Improving an antibody against a YCII-related domain

The target is a bacterial YCII-related domain-containing protein: MYFLVLLQLLPDAPADVPAHEPFIDSLIERHLVLLGGGFGSEPVDGVIGGYLLHVTDQAQAEAIVATDPYLTSGACTATITHWDLVGIDREAIDHDFD

The starting antibody Fv, with each chain numbered sequentially (H: marks heavy-chain residues, L: light-chain ones, and target residues have no prefix): VH: EVQLVESGGGLVKPGGSLKLSCTASGFTVSSNLMSWVRQTPEKRLEWVAFIIALSSITYYPDTVKGRFTISRDNAENTLYLQMSSLKSEDTAIYYCARNLTSPRAYWGLGTTLTVSS VL: DIQMTQSPSSLSASLGGRVTITCKASQDVYNLLAWYQHKPGKGPRLLIHYASTLQPGIPSRFSGSGSGRDYSFSISNLEPEDVATYYCLQAFGGYSFGAGTKLELK

All structures and binding effects here are predicted from modelled interfaces rather than measured.

Problem. Is H:I52→L/H:S55→L/L:Y30→F predicted to undermine what the starting design does well?

Solution. Yes, it undermines it. In CDR-H2, leucine at H:52 keeps L71 but lets go of T77, while leucine at H:55 settles against A78, which serine only grazed. In CDR-L1, phenylalanine holds P22 but loses A19. Nearby, H:Y59 slips off A63. The losses seem to outweigh the gains, though no single swap can be blamed, and the starting design remains the current lead.

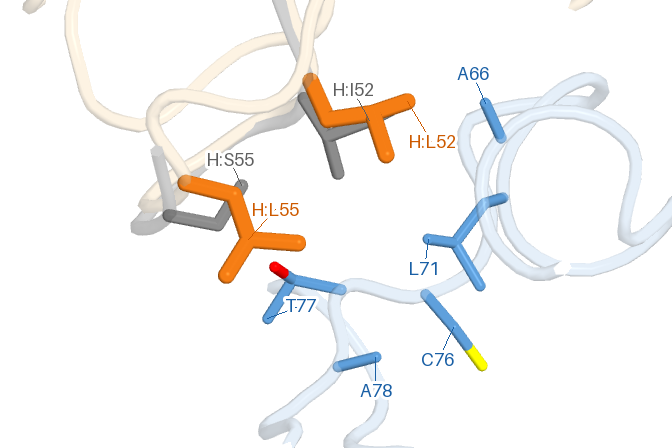
H:I52→L/H:S55→L beside L71, T77 and A78, with old side chains gray, new ones orange and target residues blue. Throughout, dashed lines are the polar contacts of just the one model drawn; only those that persist from model to model count as bonds in the text.

Problem. Is the L:L32→Y variant expected to be a stronger binder than the current lead?

Solution. Yes, stronger. Leucine at this CDR-L1 position offered only nonpolar contact with A19 and P69. Tyrosine lies against P18, P69 and S73 and hydrogen-bonds to the backbone of P18 and A19. Its flat ring probably suits the prolines, while its hydroxyl can reach the loop's main chain. L:Y50 also gains contact with V17 and S73. This variant becomes the current lead.

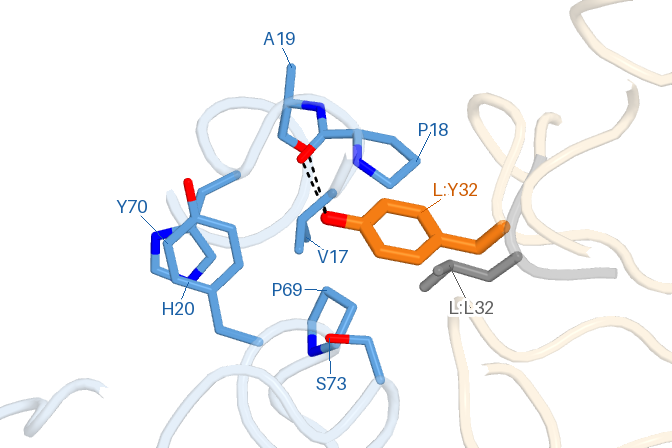
L:L32→Y among P18, A19, P69 and S73.

Problem. True or false: relative to the current lead, L:Y30→E/L:N31→S would favor binding in the model.

Solution. False; it is predicted to disfavor binding. Glutamate still meets P22, but a charged group may be a poorer partner for proline than an aromatic ring. The shorter serine only brushes P18, where asparagine sat snugly. Either could account for the decline, and neither is kept.

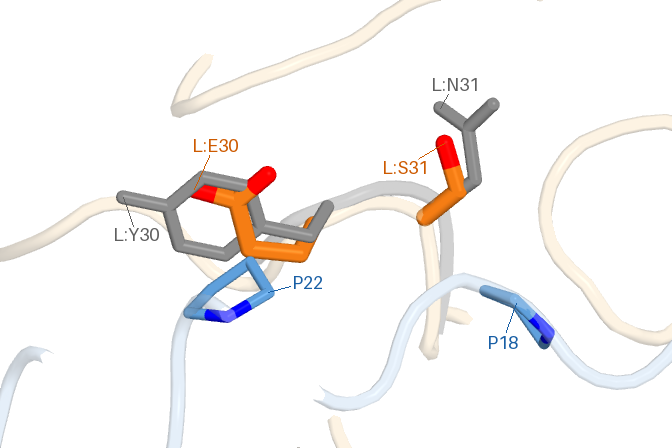
L:Y30→E/L:N31→S next to P18 and P22.

Problem. Does H:R104→F/L:Y30→F/L:F92→M leave predicted affinity intact?

Solution. No, it drops sharply. H:R104 in CDR-H3 forms a salt bridge with D12, whereas uncharged phenylalanine finds no lasting partner. The light-chain replacements preserve their contacts, L:F30 with P22 and L:M92 with P22, F23 and P69. That makes the lost charge pair the likeliest cause, although it is not tested alone.

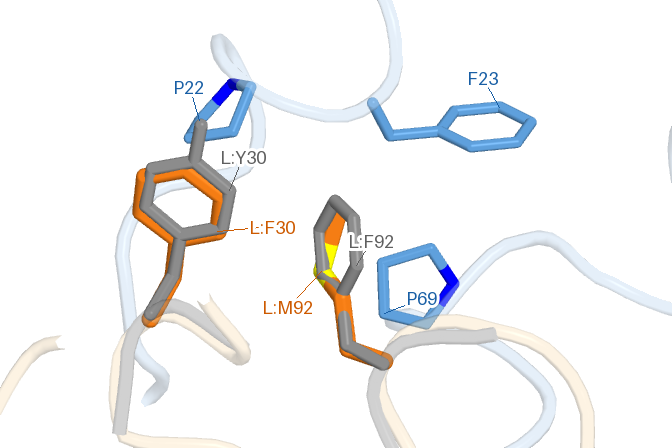
L:F92→M/L:Y30→F against P22, F23 and P69.

Problem. Does H:S31→K/H:I57→L/L:Y32→L undermine the current lead's modelled binding?

Solution. Yes, severely. Neither serine nor lysine at H:31 engages the target, and leucine at H:57 trades A66 for E62 while keeping I80. Leucine at L:32 still touches P18 and P69 but gives up S73 and the backbone hydrogen bonds. Undoing the earlier tyrosine gain plausibly explains much of the fall.

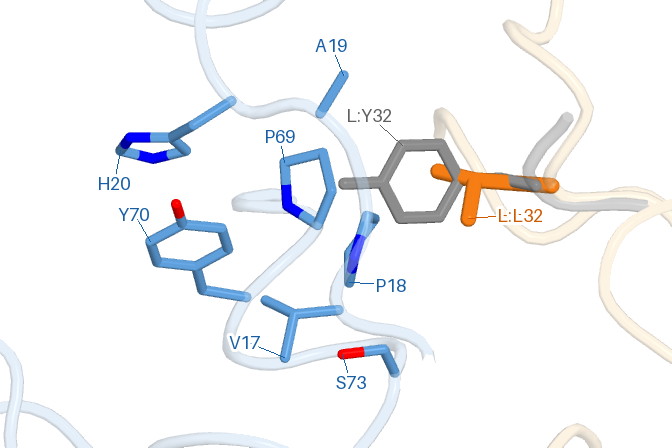
L:Y32→L near P18, A19, P69 and S73.

Problem. Is the H:S55→T variant predicted to bind more strongly than the current lead?

Solution. No, it is about equivalent. Serine and threonine both merely skim T77 and A78 on the target's strand, so the extra methyl group seems to have little to do. H:I57 picks up E62 while H:I52 loses T77. The current lead keeps its serine.

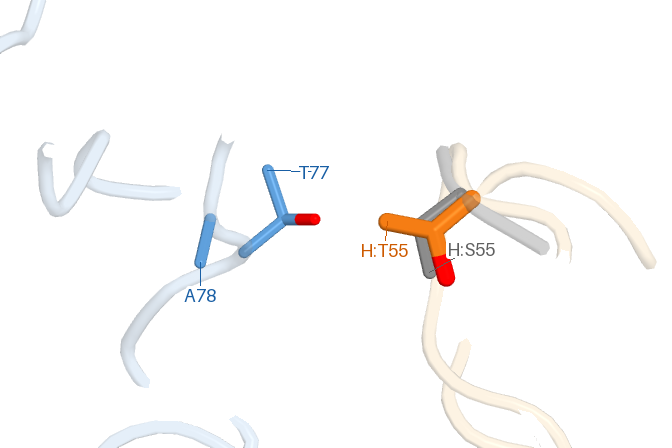
H:S55→T beside T77 and A78.

Problem. True or false: H:I52→V would improve computed binding over the current lead.

Solution. False; predicted binding is essentially unaffected. Valine is one carbon smaller than isoleucine but branches at the same point, and it still reaches L71 and T77. The extra carbon appears dispensable, but removing it brings no advantage, so isoleucine stays.

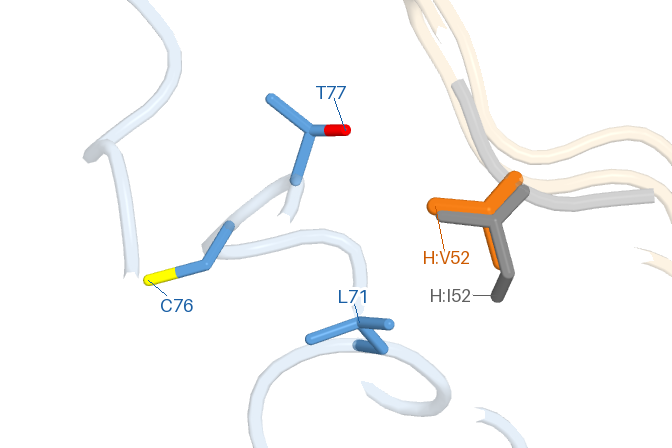
H:I52→V against L71 and T77.

Problem. Does H:F50→L/H:A53→P/H:T101→M leave modelled affinity where it is?

Solution. No, predicted affinity actually increases. Proline at H:53 keeps the backbone hydrogen bond to T77 and now rests against that residue instead of L10; its ring may also stiffen CDR-H2. Leucine at H:50 only grazes A66, where phenylalanine met A66 and T72. Methionine at H:101 stays as loosely engaged around S73 as threonine was. With several contacts lost, the interface does not clearly explain the gain. All three swaps enter the current lead.

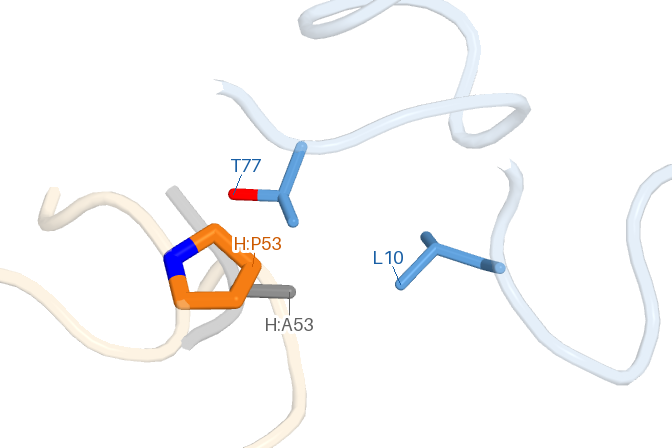
H:A53→P beside L10 and T77.

Problem. Is H:I52→L/H:T58→V/H:S102→T expected to undermine the current lead's hold on the target?

Solution. Yes, it undermines it. Leucine at H:52 keeps L71, valine at H:58 comes just within reach of A66, and threonine at H:102 contacts P14 and G74 where serine made only glancing contact. However, H:P103 loses P14. Both variants with leucine at H:52 have fared worse, hinting that its shape fits less well than isoleucine or valine, but each includes other swaps.

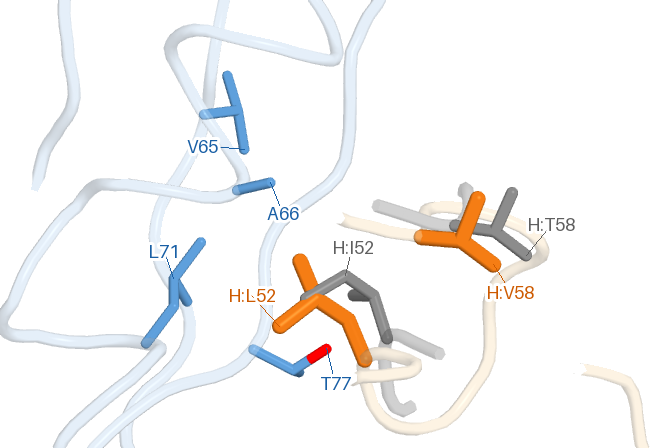
H:I52→L/H:T58→V near A66, L71 and T77.

Problem. Is H:V29→F/L:T53→G a stronger predicted binder than the current lead?

Solution. Yes, stronger. The direct contacts do not explain why: H:29 in CDR-H1 stays off the target with either side chain, and glycine at L:53 in CDR-L2 gives up threonine's hydrogen bond to D16. Elsewhere, H:I52 gains A66, H:L54 regains T77 and H:M101 settles onto S73, so the loops may be seated better. Both swaps join the current lead.

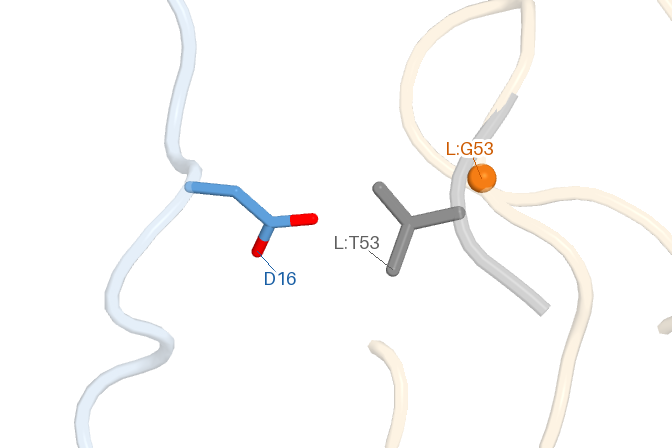
L:T53→G near D16.

Problem. True or false: relative to the current lead, H:S31→K/H:P53→F/L:Y32→M is predicted to favor binding.

Solution. False; the prediction strongly disfavors it. Lysine at H:31 brushes L10 as serine did, and phenylalanine at H:53 preserves proline's contacts with L10 and T77. Methionine at L:32 reaches A19, P69 and S73, but it leaves P18 and makes no hydrogen bonds to that loop. This suggests that nonpolar bulk cannot stand in for tyrosine.

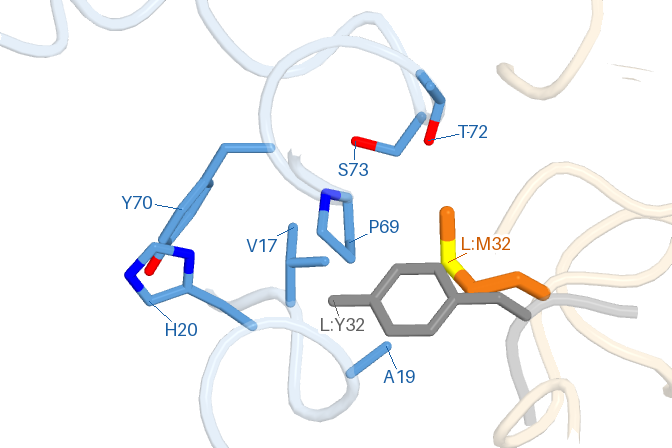
L:Y32→M among A19, P69 and S73.

Problem. Does H:M101→L/L:Y32→L preserve the computed affinity?

Solution. No, it falls a long way. The shorter leucine at H:101 loses methionine's contact with S73. Leucine at L:32 also misses S73 and cannot hydrogen-bond to P18 and A19. Both chains thus loosen their grip on the same helix residue, and the swaps are discarded.

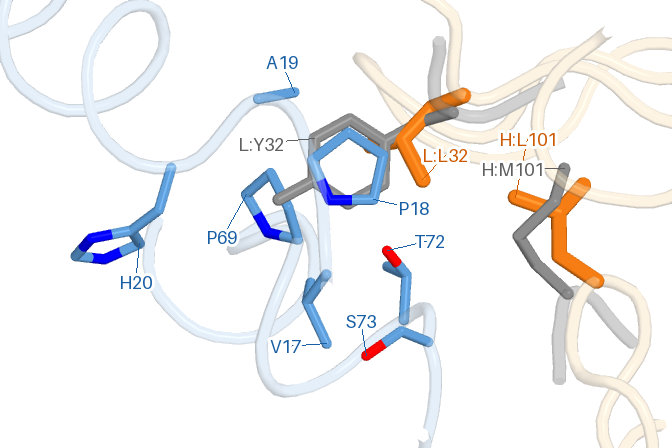
L:Y32→L/H:M101→L around P18, P69 and S73.

Problem. Does L:N31→M/L:Y32→M/L:G94→S undermine the current lead's predicted strengths?

Solution. Yes, badly. Methionine at L:31 abandons P18, and serine at L:94 in CDR-L3 loses glycine's faint touch on T67. Methionine at L:32 again covers A19, P69 and S73 without hydrogen bonding. L:Y30 and L:F92 pick up A19, which apparently cannot make up for the weakened hold on P18.

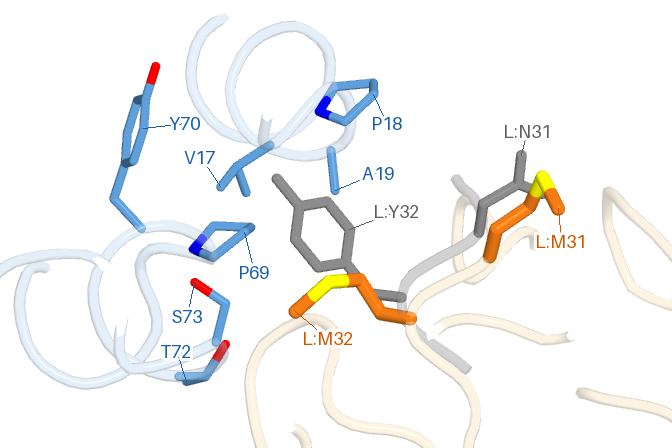
L:Y32→M/L:N31→M near P18, A19 and P69.

Problem. Is the H:M101→I/H:S102→N/L:Y32→L variant expected to outbind the current lead?

Solution. No, it is predicted to be far weaker. Isoleucine at H:101 keeps S73, and asparagine at H:102 improves on serine's light contacts, meeting P14 and hydrogen-bonding to the S73 backbone. Leucine at L:32 touches P18, A19 and P69 but lacks tyrosine's hydrogen bonds. New contacts in CDR-H3 do not appear to compensate.

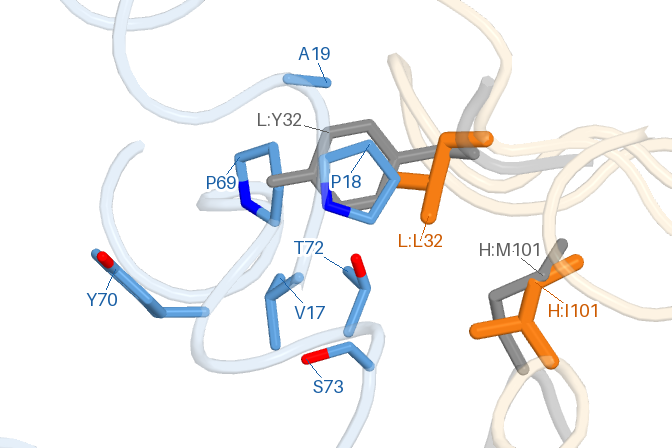
L:Y32→L/H:M101→I around P18, A19 and S73.

Problem. True or false: L:Y32→L on its own would favor modelled binding relative to the current lead.

Solution. False; it strongly disfavors predicted binding. Leucine retains P18 and P69 but loses S73 and the backbone hydrogen bonds. L:N31 also leaves P18, H:M101 leaves S73 and H:I52 leaves A66, suggesting that tyrosine steadies the wider interface. This swap suffices for a large loss, so the swaps that accompanied it earlier cannot be judged from those variants.

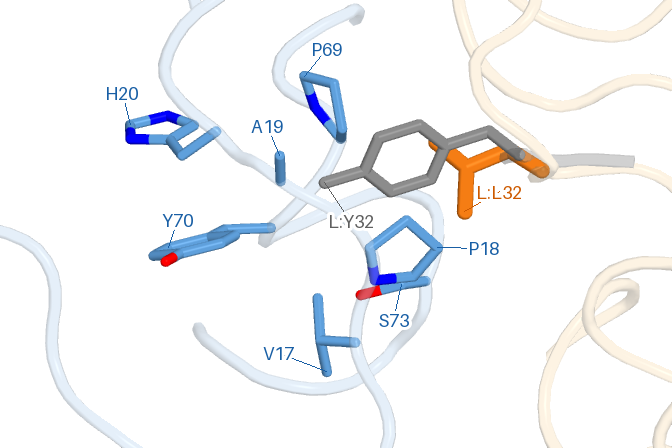
L:Y32→L beside P18, A19, P69 and S73.

Problem. Does H:L50→R/H:R104→P leave the expected affinity intact?

Solution. No, it drops steeply, and the model cannot place the antibody reliably, so the new contacts are unknown. Proline cannot reproduce the salt bridge and backbone hydrogen bond that H:R104 makes with D12. Arginine at H:50 might also crowd the spot near A66 that leucine only skims. Either swap could be responsible.

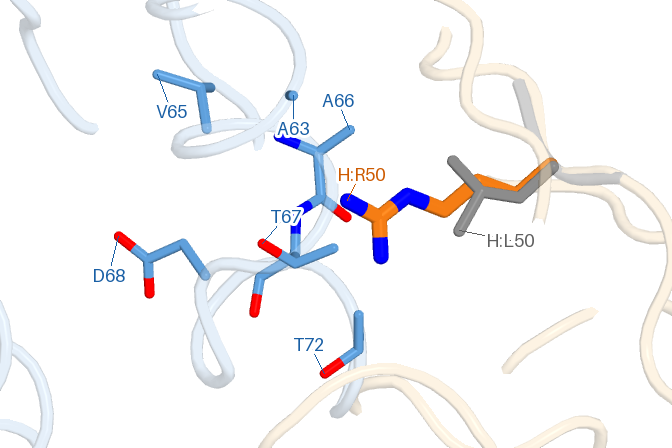
H:L50→R, laid onto the current lead's pose, near A66, T67 and T72.

Problem. Is L:Y50→W/L:F92→I predicted to undermine what the current lead does well?

Solution. Yes, by a wide margin. L:Y50 in CDR-L2 spans P14, D16, V17, P18 and S73 and hydrogen-bonds to the S73 backbone; the bulkier tryptophan keeps only P18. Isoleucine at L:92 leaves phenylalanine's nonpolar patch of P22, F23 and P69 and just brushes T67. L:H49 also loses its hydrogen bond to D16. Both swaps shed contacts, so both may contribute.

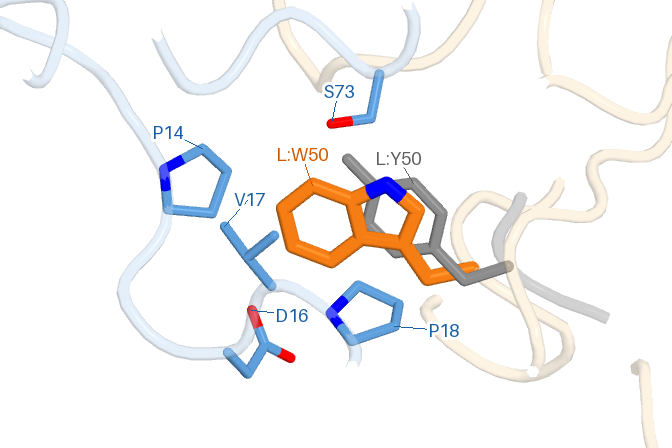
L:Y50→W beside P14, D16, V17, P18 and S73.

Problem. Is H:Y59→V/H:P103→W/H:R104→M a stronger binder than the current lead, as modelled?

Solution. No, it is predicted to be far weaker, with no trustworthy bound arrangement to inspect. Valine is probably too short to cover A63, A66 and T67 as tyrosine does. Tryptophan adds considerable bulk where proline meets P14, and methionine lacks the charge to pair with D12. Their separate effects cannot be told apart.

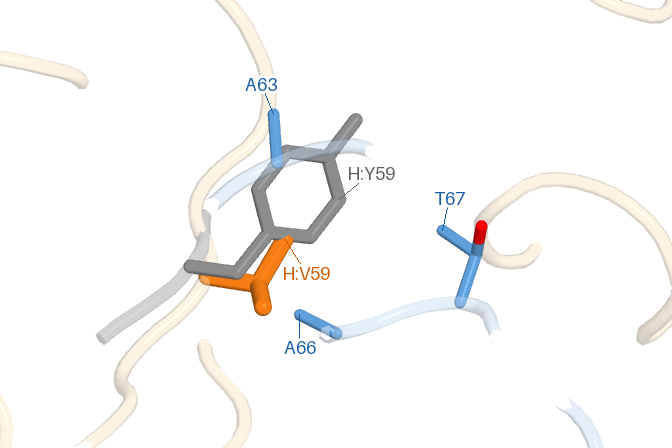
H:Y59→V beside A63, A66 and T67.

The best design overall is the current lead, which carries H:V29→F/H:F50→L/H:A53→P/H:T101→M/L:L32→Y/L:T53→G. It has a confidently modelled interface and is predicted to bind far better than the start.

Its sequence: VH: EVQLVESGGGLVKPGGSLKLSCTASGFTFSSNLMSWVRQTPEKRLEWVALIIPLSSITYYPDTVKGRFTISRDNAENTLYLQMSSLKSEDTAIYYCARNLMSPRAYWGLGTTLTVSS VL: DIQMTQSPSSLSASLGGRVTITCKASQDVYNYLAWYQHKPGKGPRLLIHYASGLQPGIPSRFSGSGSGRDYSFSISNLEPEDVATYYCLQAFGGYSFGAGTKLELK

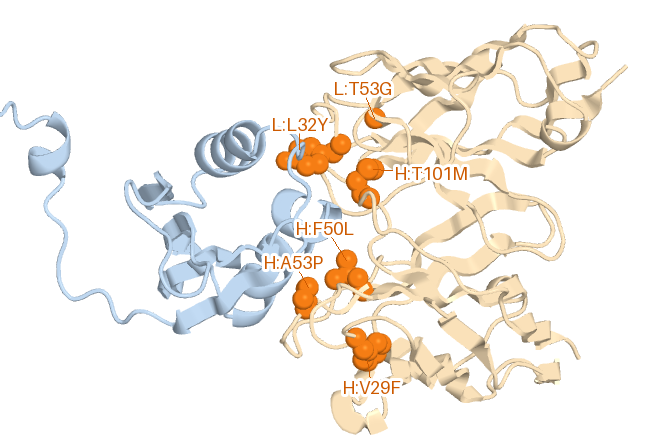
The whole final complex, with the target pale blue, the binder pale orange and side chains that differ from the start as orange spheres.

Above all, the predictions favor tyrosine at L:32, with its ring against P18 and P69 and hydrogen bonds to the backbone of P18 and A19. On evidence from combined swaps, they also favor arginine at H:104 opposite D12, tyrosine at L:50 along the P14 to P18 loop, and phenylalanine at L:92 on P22, F23 and P69. The favored design also keeps L:Y30 on P22, L:N31 on P18, H:Y59 along the A66 helix and H:M101 on S73, while L:A91 and L:Y95 hydrogen-bond with T72.

Around L71 and T77, the predictions support isoleucine or valine at H:52 and a backbone hydrogen bond from H:53, where the best design has proline. Serine and threonine serve about equally at H:55. They argue against leucine or methionine at L:32 and, less directly, against removing the charge at H:104, placing leucine at H:52, or pairing tryptophan at L:50 with isoleucine at L:92.